User: The target is Glutaredoxin domain-containing protein: MSGVPRPPLRSKNNPGKSQESNVTQPSTIIYTHPDCAYSSAAKMDYRQRKVEYTEIDLSKQADQIPALLELTAGERVTPVIVENGVVTIGFKGGT

The starting antibody Fv is: VH: EVQLVESGGGLVQPGGSLRLSCAASGFTFDYDSMNWVRQAPGKGLEWVSWINTKGSKIYYADSVKGRFTISRDNAKNSLSLQMNSLRDEDTAVYYCARNTVSGYNGGLGVWGQGTTVTVSS VL: DIQMTQSPSSVSASVGDRVTITCRASQGIRNALAWYQQKPGKAPKFLIYAASNLDSGVPSRFSGSGSGTDFTLTISSLQPEDFATYYCLQHEKPPWTFGGGTKVEIK

Structure prediction before any mutation:
Amino acid sequence: MSGVPRPPLRSKNNPGKSQESNVTQPSTIIYTHPDCAYSSAAKMDYRQRKVEYTEIDLSKQADQIPALLELTAGERVTPVIVENGVVTIGFKGGT
Amino acid sequence: EVQLVESGGGLVQPGGSLRLSCAASGFTFDYDSMNWVRQAPGKGLEWVSWINTKGSKIYYADSVKGRFTISRDNAKNSLSLQMNSLRDEDTAVYYCARNTVSGYNGGLGVWGQGTTVTVSS
Amino acid sequence: DIQMTQSPSSVSASVGDRVTITCRASQGIRNALAWYQQKPGKAPKFLIYAASNLDSGVPSRFSGSGSGTDFTLTISSLQPEDFATYYCLQHEKPPWTFGGGTKVEIK
């Protein structure tokens, strides 16, 4: 379903979850590529720590490559993690 | 079909200049970093220069620093190498090459056919 | 600068032989190593990326291994079309550097 890195999840409303109206959409975006081992490692780490994130798989969403290039000043590398407005290029020292 | 086609090679005297071009087609040129690699007759491969997608970051081999200038024109899908102060040891086939499209540690995934530069008195 | 020492410089082999080519980096390059095949008069052909991953369409008789400083390309059963020169490339740190090449010749 879905997927735009903007907030598809869900901003539904209504049923017994006043609490969920305040569930923040993930503020973490991870730009990935399936051939990138460091992308896989980053996703695994976030899942183990139970930190929600939105994945942008550049092999499926090539239209997002310009956004990646703006974040990296022209470097086509993965992973790139945007977390609360802070951009980190790479994961554990690798791309 | 992804293609890189080099041109501009020829015969030139030591101290002379040449400008090489590489025409790219079949992919989104400004999404990828680009390279020049050369091979002297009977010798191995030598990386010459690299340029990022925007042209804002560039590296050169020490053997060509100050004499060669890599550039790209993303509107025309072209890569260039301006070669000045040419020397006999610059005689080689010059290839343009695209880095792999992945954001991982990839090498030079797509190569042109090469263009020959001969520096001879 | 990172020096790549490739060995042997040449090997004579027969069809069906197992061929092993090595590259050693003068300092650690993690897995930032690629392998290329080149036939006379042709551009190099990409074989292996990230030390061990075959490029699309490369026959499974080719394999790569290693990390850090010591890397190996293996052809498990040499075929007639495999007689060529092979190069490694480190792309961890500029200037990017090739090994000196290994010519695989018919015995």

Numbering is sequential along each chain; H: and L: mark heavy- and light-chain residues, and target residues have no prefix.

Advisor: All structures and outcomes here are computed predictions, untested by experiment.

User: What happens with H:Tyr104→Phe and H:Asn105→Ile?

Advisor: Computed binding goes down sharply from the start. In CDR-H3, H:Tyr104 originally rests against Asp35 and Cys36, while H:Asn105 grazes Thr95. Both mutations remove polar groups, but the variant cannot be placed reliably, so its contacts offer no explanation.

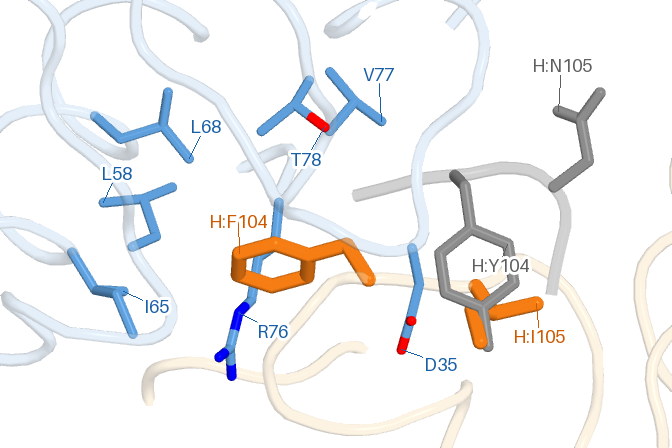
H:Tyr104→Phe and H:Asn105→Ile are overlaid on the earlier pose near Asp35, Arg76 and Val77, with old side chains gray, new ones orange and target residues blue. Throughout, dashed lines are the polar contacts of just the one model drawn; the text follows the consensus of the predictions, so the two can differ.

User: And H:Tyr31→Leu with H:Gly103→Thr?

Advisor: This pair is far inferior to the start by the score. H:Tyr31 in CDR-H1 lies against helix residues Ile65 and Pro66, and its backbone hydrogen-bonds to Arg76; the H:Gly103 backbone bonds to Thr78. Losing the ring or crowding the glycine site could hurt, but the new pose is uncertain and neither mutation is isolated.

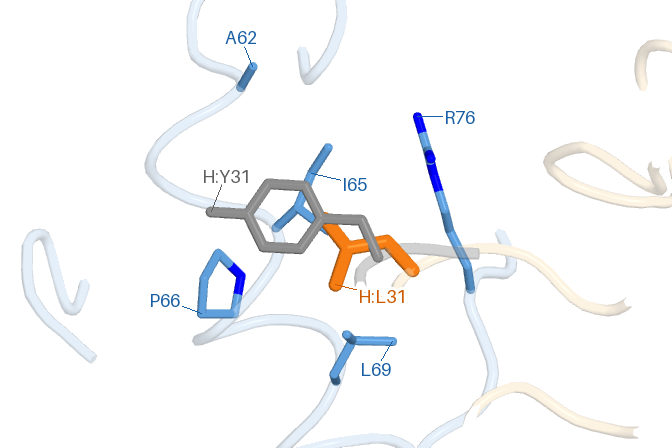
H:Tyr31→Leu is shown with Ile65, Pro66, Leu69 and Arg76.

User: What about H:Tyr104→Asn alone?

Advisor: Computed binding is about unchanged, and the start remains the incumbent. The smaller asparagine gives up the packing against Asp35 and Cys36, only brushing Cys36 and Thr95. The aromatic ring therefore seems dispensable here.

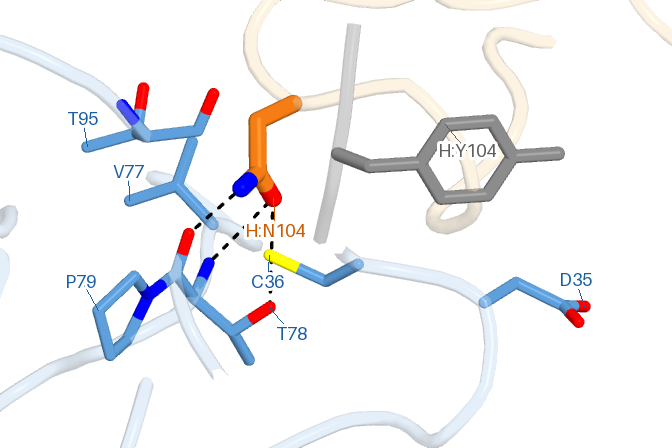
H:Tyr104→Asn appears with Asp35, Cys36, Val77 and Thr95.

User: How do H:Lys54→Gln and L:Arg30→His fare?

Advisor: By the score they are far inferior, so both are dropped. In the incumbent, H:Lys54 in CDR-H2 forms a salt bridge with Glu70 and leans on Gly74, while L:Arg30 in CDR-L1 hydrogen-bonds to the Gly93 backbone. Two long, positive side chains go at once, and without a dependable pose the cause stays open.

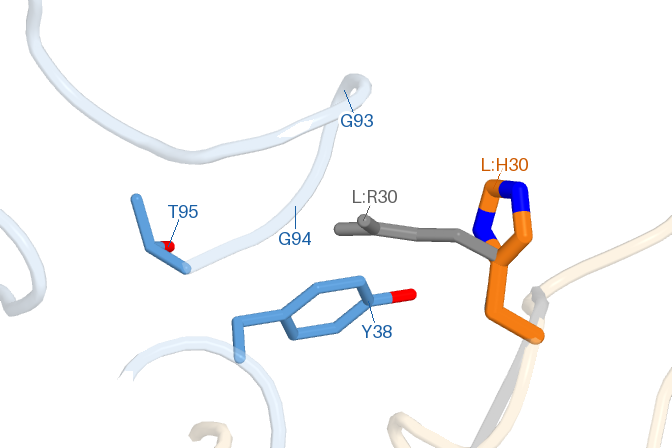
L:Arg30→His is overlaid on the earlier pose beside Tyr38, Gly93, Gly94 and Thr95.

User: What does H:Asp30→Ser do?

Advisor: Computed binding goes up, making this the incumbent. Either side chain at this CDR-H1 position only skims Leu69, so direct contacts do not explain the gain. Elsewhere, H:Ser56 gains a hydrogen bond to the Ala73 backbone, and H:Tyr104 loses its packing against Asp35 and Cys36. Removing the charge may let the loops settle differently.

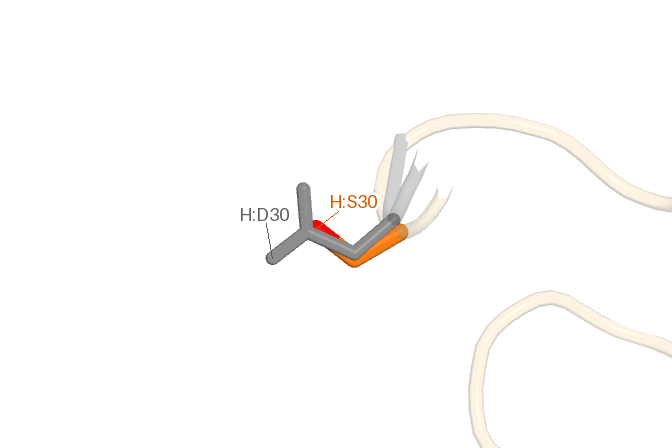
H:Asp30→Ser is shown with no target residue close enough to draw.

User: Building on that, what about H:Gly103→Asp?

Advisor: The result is roughly level by the score, so glycine stays. In the incumbent it makes only glancing contact with His33 and Arg76 through Thr78. Aspartate presses against Glu75 and Arg76 and hydrogen-bonds to the Arg76 backbone. However, its negative charge sits near that of Glu75, and H:Asn105 loses its packing against Val77, so gains and costs may cancel.

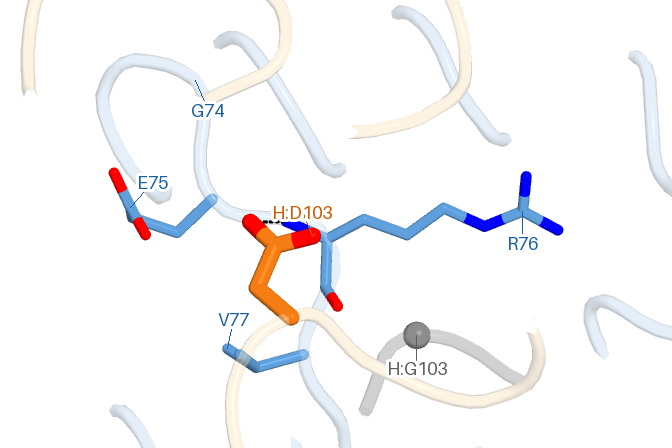
H:Gly103→Asp is shown near Glu75, Arg76 and Val77, with the old binder overlaid on the new pose.

User: What comes of L:Ala32→Arg with L:Tyr49→Lys?

Advisor: This step is superior by the score, and both mutations are carried forward. L:Ala32 in CDR-L1 has no stable target contact, whereas the longer arginine hydrogen-bonds to the Thr95 backbone. In the framework, L:Tyr49 packs against and hydrogen-bonds to Asp35; lysine offers that carboxylate a salt bridge instead. H:Asn105 loses its packing against Val77. Added reach and complementary charge plausibly help, though their shares cannot be separated.

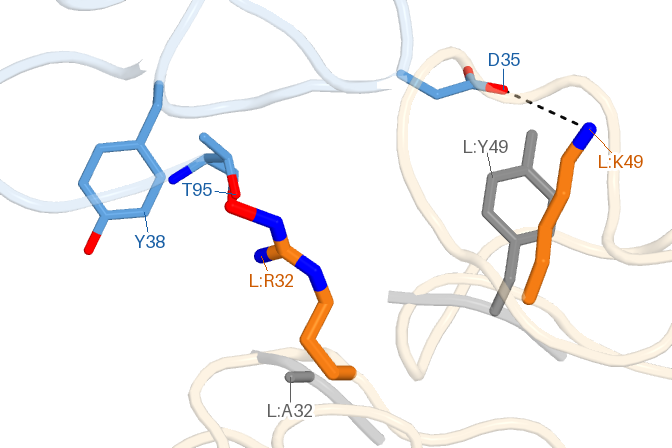
L:Ala32→Arg and L:Tyr49→Lys appear with Asp35, Tyr38 and Thr95.

User: How does H:Asn52→Thr compare?

Advisor: It is far inferior to the incumbent by the score. H:Asn52 in CDR-H2 hydrogen-bonds to Glu75, while threonine merely brushes Gly74, and H:Lys54 also stops packing against Gly74. The shorter, branched side chain probably cannot put a donor where the amide does.

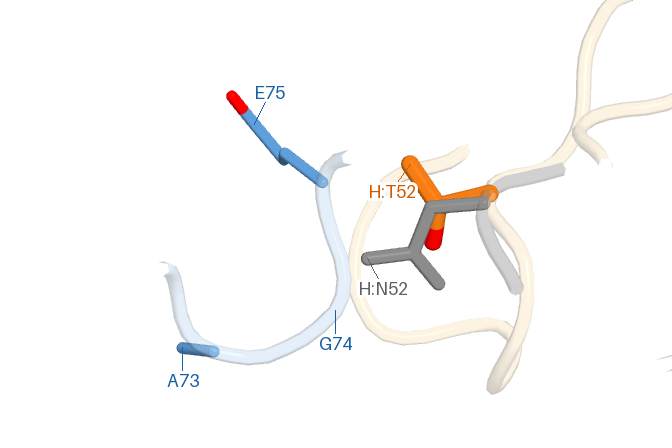
H:Asn52→Thr is shown beside Ala73, Gly74 and Glu75.

User: And H:Asn52→Asp?

Advisor: Computed binding goes down steeply, so asparagine stays. Aspartate loses the Glu75 bond and only grazes Ala73 and Gly74. The salt bridge from H:Lys54 to Glu70 also goes, although H:Tyr104 gains packing against Val77. Aspartate has nearly asparagine's shape, which suggests that what matters is offering Glu75 a hydrogen-bond donor rather than another negative charge.

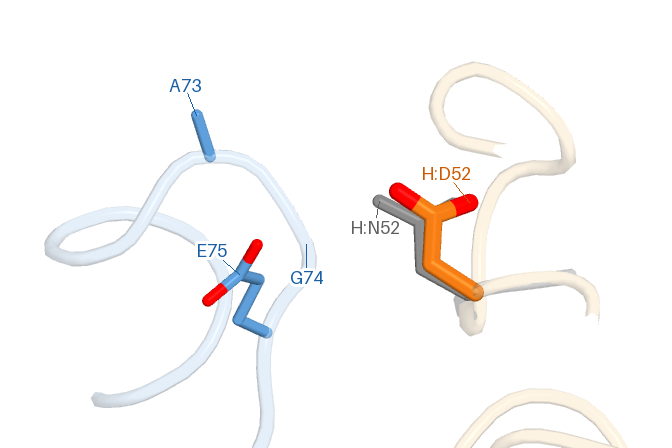
H:Asn52→Asp is shown beside Ala73, Gly74 and Glu75.

User: What about H:Thr53→Ala together with H:Lys54→Asn?

Advisor: Computed binding holds about steady, and the incumbent stands. Alanine keeps the Leu69 packing and the backbone-to-backbone bond with Gly74, losing the bond from threonine's hydroxyl. Asparagine gives up the Glu70 salt bridge and lightly touches Ala73 and Gly74, while H:Tyr31 loses its backbone bond to Arg76. Neither hydroxyl nor salt bridge seems essential, unless the mutations offset each other.

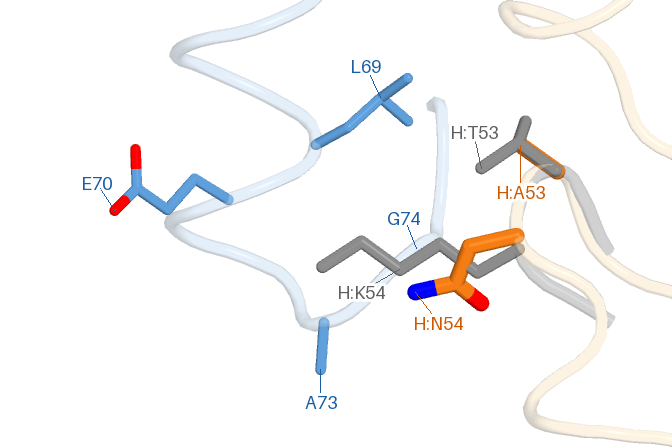
H:Thr53→Ala and H:Lys54→Asn appear with Leu69, Glu70, Ala73 and Gly74.

User: What follows from H:Asn52→Glu with H:Lys57→His?

Advisor: The variant is far inferior by the score and is set aside. Glutamate loses the Glu75 bond and just skims Ala73 and Gly74; histidine loses lysine's faint contact with Glu75. The pose shifts, breaking the bonds from H:Thr53 to Gly74 and from H:Tyr31 to Arg76. New contacts, H:Tyr104 with His33, H:Asn105 with Arg76 and L:Asn31 with Gly94, do not compensate. This fits a need for H:Asn52, though the histidine may contribute.

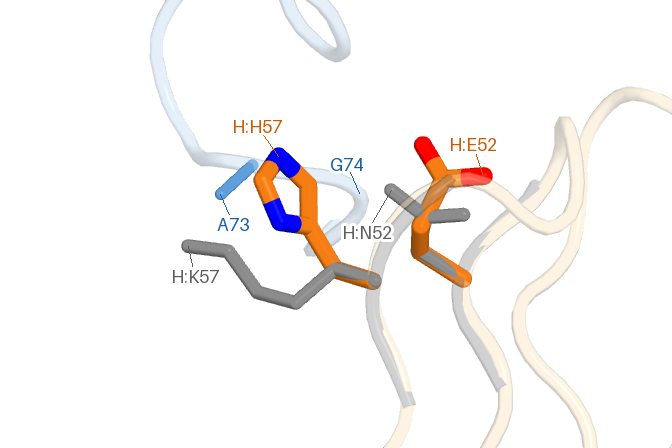
H:Asn52→Glu and H:Lys57→His are shown near Ala73 and Gly74, with the old binder overlaid on the new pose.

User: How does H:Lys54→Phe do?

Advisor: Computed binding goes up, and this variant becomes the incumbent. Lysine pairs with Glu70 and rests on Gly74; phenylalanine gives up the charge pair and spreads across Leu69, Ala73 and Gly74. This patch, where a helix gives way to a loop, is largely nonpolar, so covering it with a ring is probably worth more than the salt bridge.

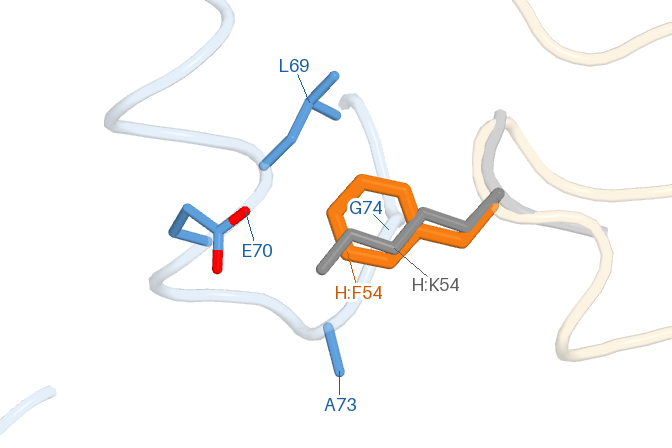
H:Lys54→Phe is shown with Leu69, Glu70, Ala73 and Gly74.

User: And H:Ser102→Thr?

Advisor: This step is about even by the score, so serine is kept. H:Ser102 in CDR-H3 sits against Asp35, whereas threonine makes only light contact with His33, Asp35 and Arg76. The extra methyl group apparently finds nothing useful to fill.

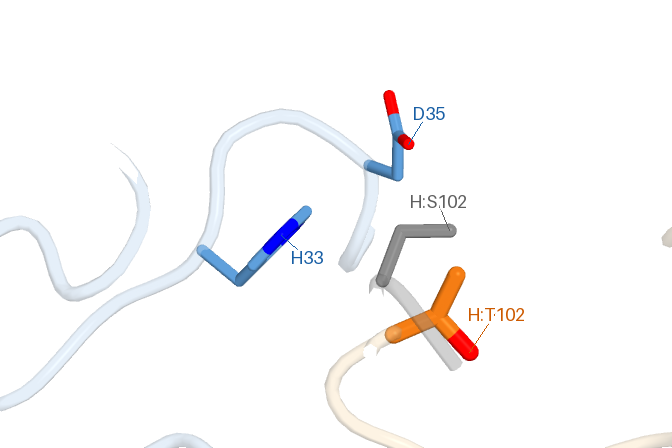
H:Ser102→Thr appears beside His33 and Asp35.

User: What happens with L:Arg32→Phe and L:Lys49→His?

Advisor: Computed binding goes down, and neither is kept. Phenylalanine cannot make arginine's hydrogen bond to the Thr95 backbone and only brushes Tyr38 and Thr95. Histidine, usually neutral, lies against Asp35 without lysine's salt bridge. These polar contacts seem useful, but the positions again change together, so either could dominate.

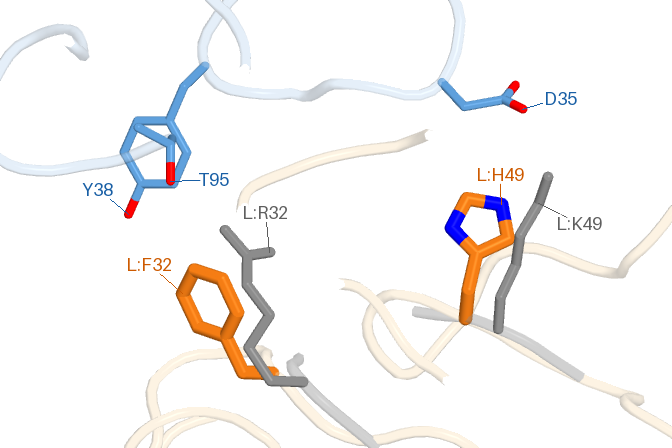
L:Arg32→Phe and L:Lys49→His are shown with Asp35, Tyr38 and Thr95.

User: What about H:Phe54→Ser?

Advisor: Serine is far inferior by the score, so phenylalanine stays. The ring's packing across Leu69, Ala73 and Gly74 shrinks to a slight touch on Ala73 and Gly74. A small polar side chain presumably leaves this nonpolar patch uncovered.

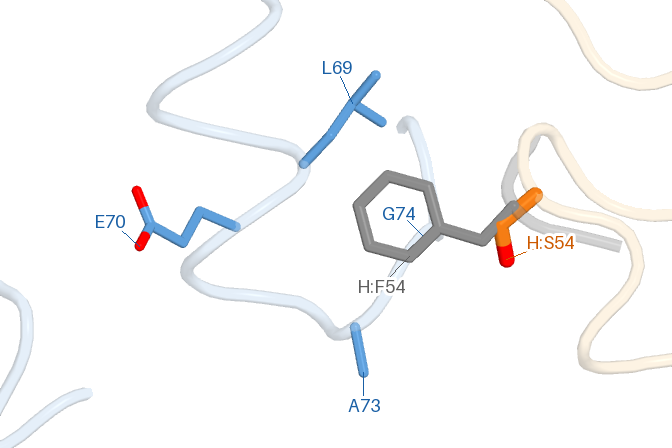
H:Phe54→Ser is shown with Leu69, Glu70, Ala73 and Gly74.

User: Which design is best overall, and what does this target want from a binder?

Advisor: The best carries H:Asp30→Ser, H:Lys54→Phe, L:Ala32→Arg and L:Tyr49→Lys. It is far superior to the start by the score, and its interface is confidently predicted.

Its sequence is: VH: EVQLVESGGGLVQPGGSLRLSCAASGFTFSYDSMNWVRQAPGKGLEWVSWINTFGSKIYYADSVKGRFTISRDNAKNSLSLQMNSLRDEDTAVYYCARNTVSGYNGGLGVWGQGTTVTVSS VL: DIQMTQSPSSVSASVGDRVTITCRASQGIRNRLAWYQQKPGKAPKFLIKAASNLDSGVPSRFSGSGSGTDFTLTISSLQPEDFATYYCLQHEKPPWTFGGGTKVEIK

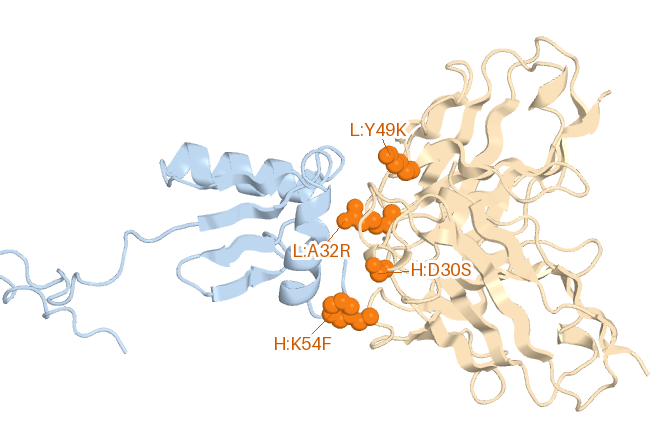
The whole final complex shows the target in pale blue and the binder in pale orange, with side chains that differ from the start as orange spheres.

The predictions favor a heavy chain that holds the stretch from Ile65 to Val77. The clearest preferences are a neutral amide at H:Asn52, donating to Glu75, and a large nonpolar side chain at H:Phe54, covering Leu69, Ala73 and Gly74. Between them, H:Thr53 meets Leu69 and bonds to the Gly74 backbone. H:Tyr31 covers Ile65 and Pro66, H:Asp32 pairs with Arg76, and H:Val101 also lies against Arg76, though no step isolates these roles. H:Ser30 is preferred to aspartate despite scant contact.

On the light chain, the predictions favor long, positive side chains as a pair: L:Lys49 for Asp35 and L:Arg32 for the Thr95 backbone. Nearby, L:Arg30 hydrogen-bonds to Tyr38.

H:Ser102, H:Gly103 and H:Tyr104 each tolerate the single mutation tried, without gain. The predictions argue against threonine or an acid in place of H:Asn52, against shrinking H:Phe54 to serine, and against trading the light chain's charged pair for neutral rings.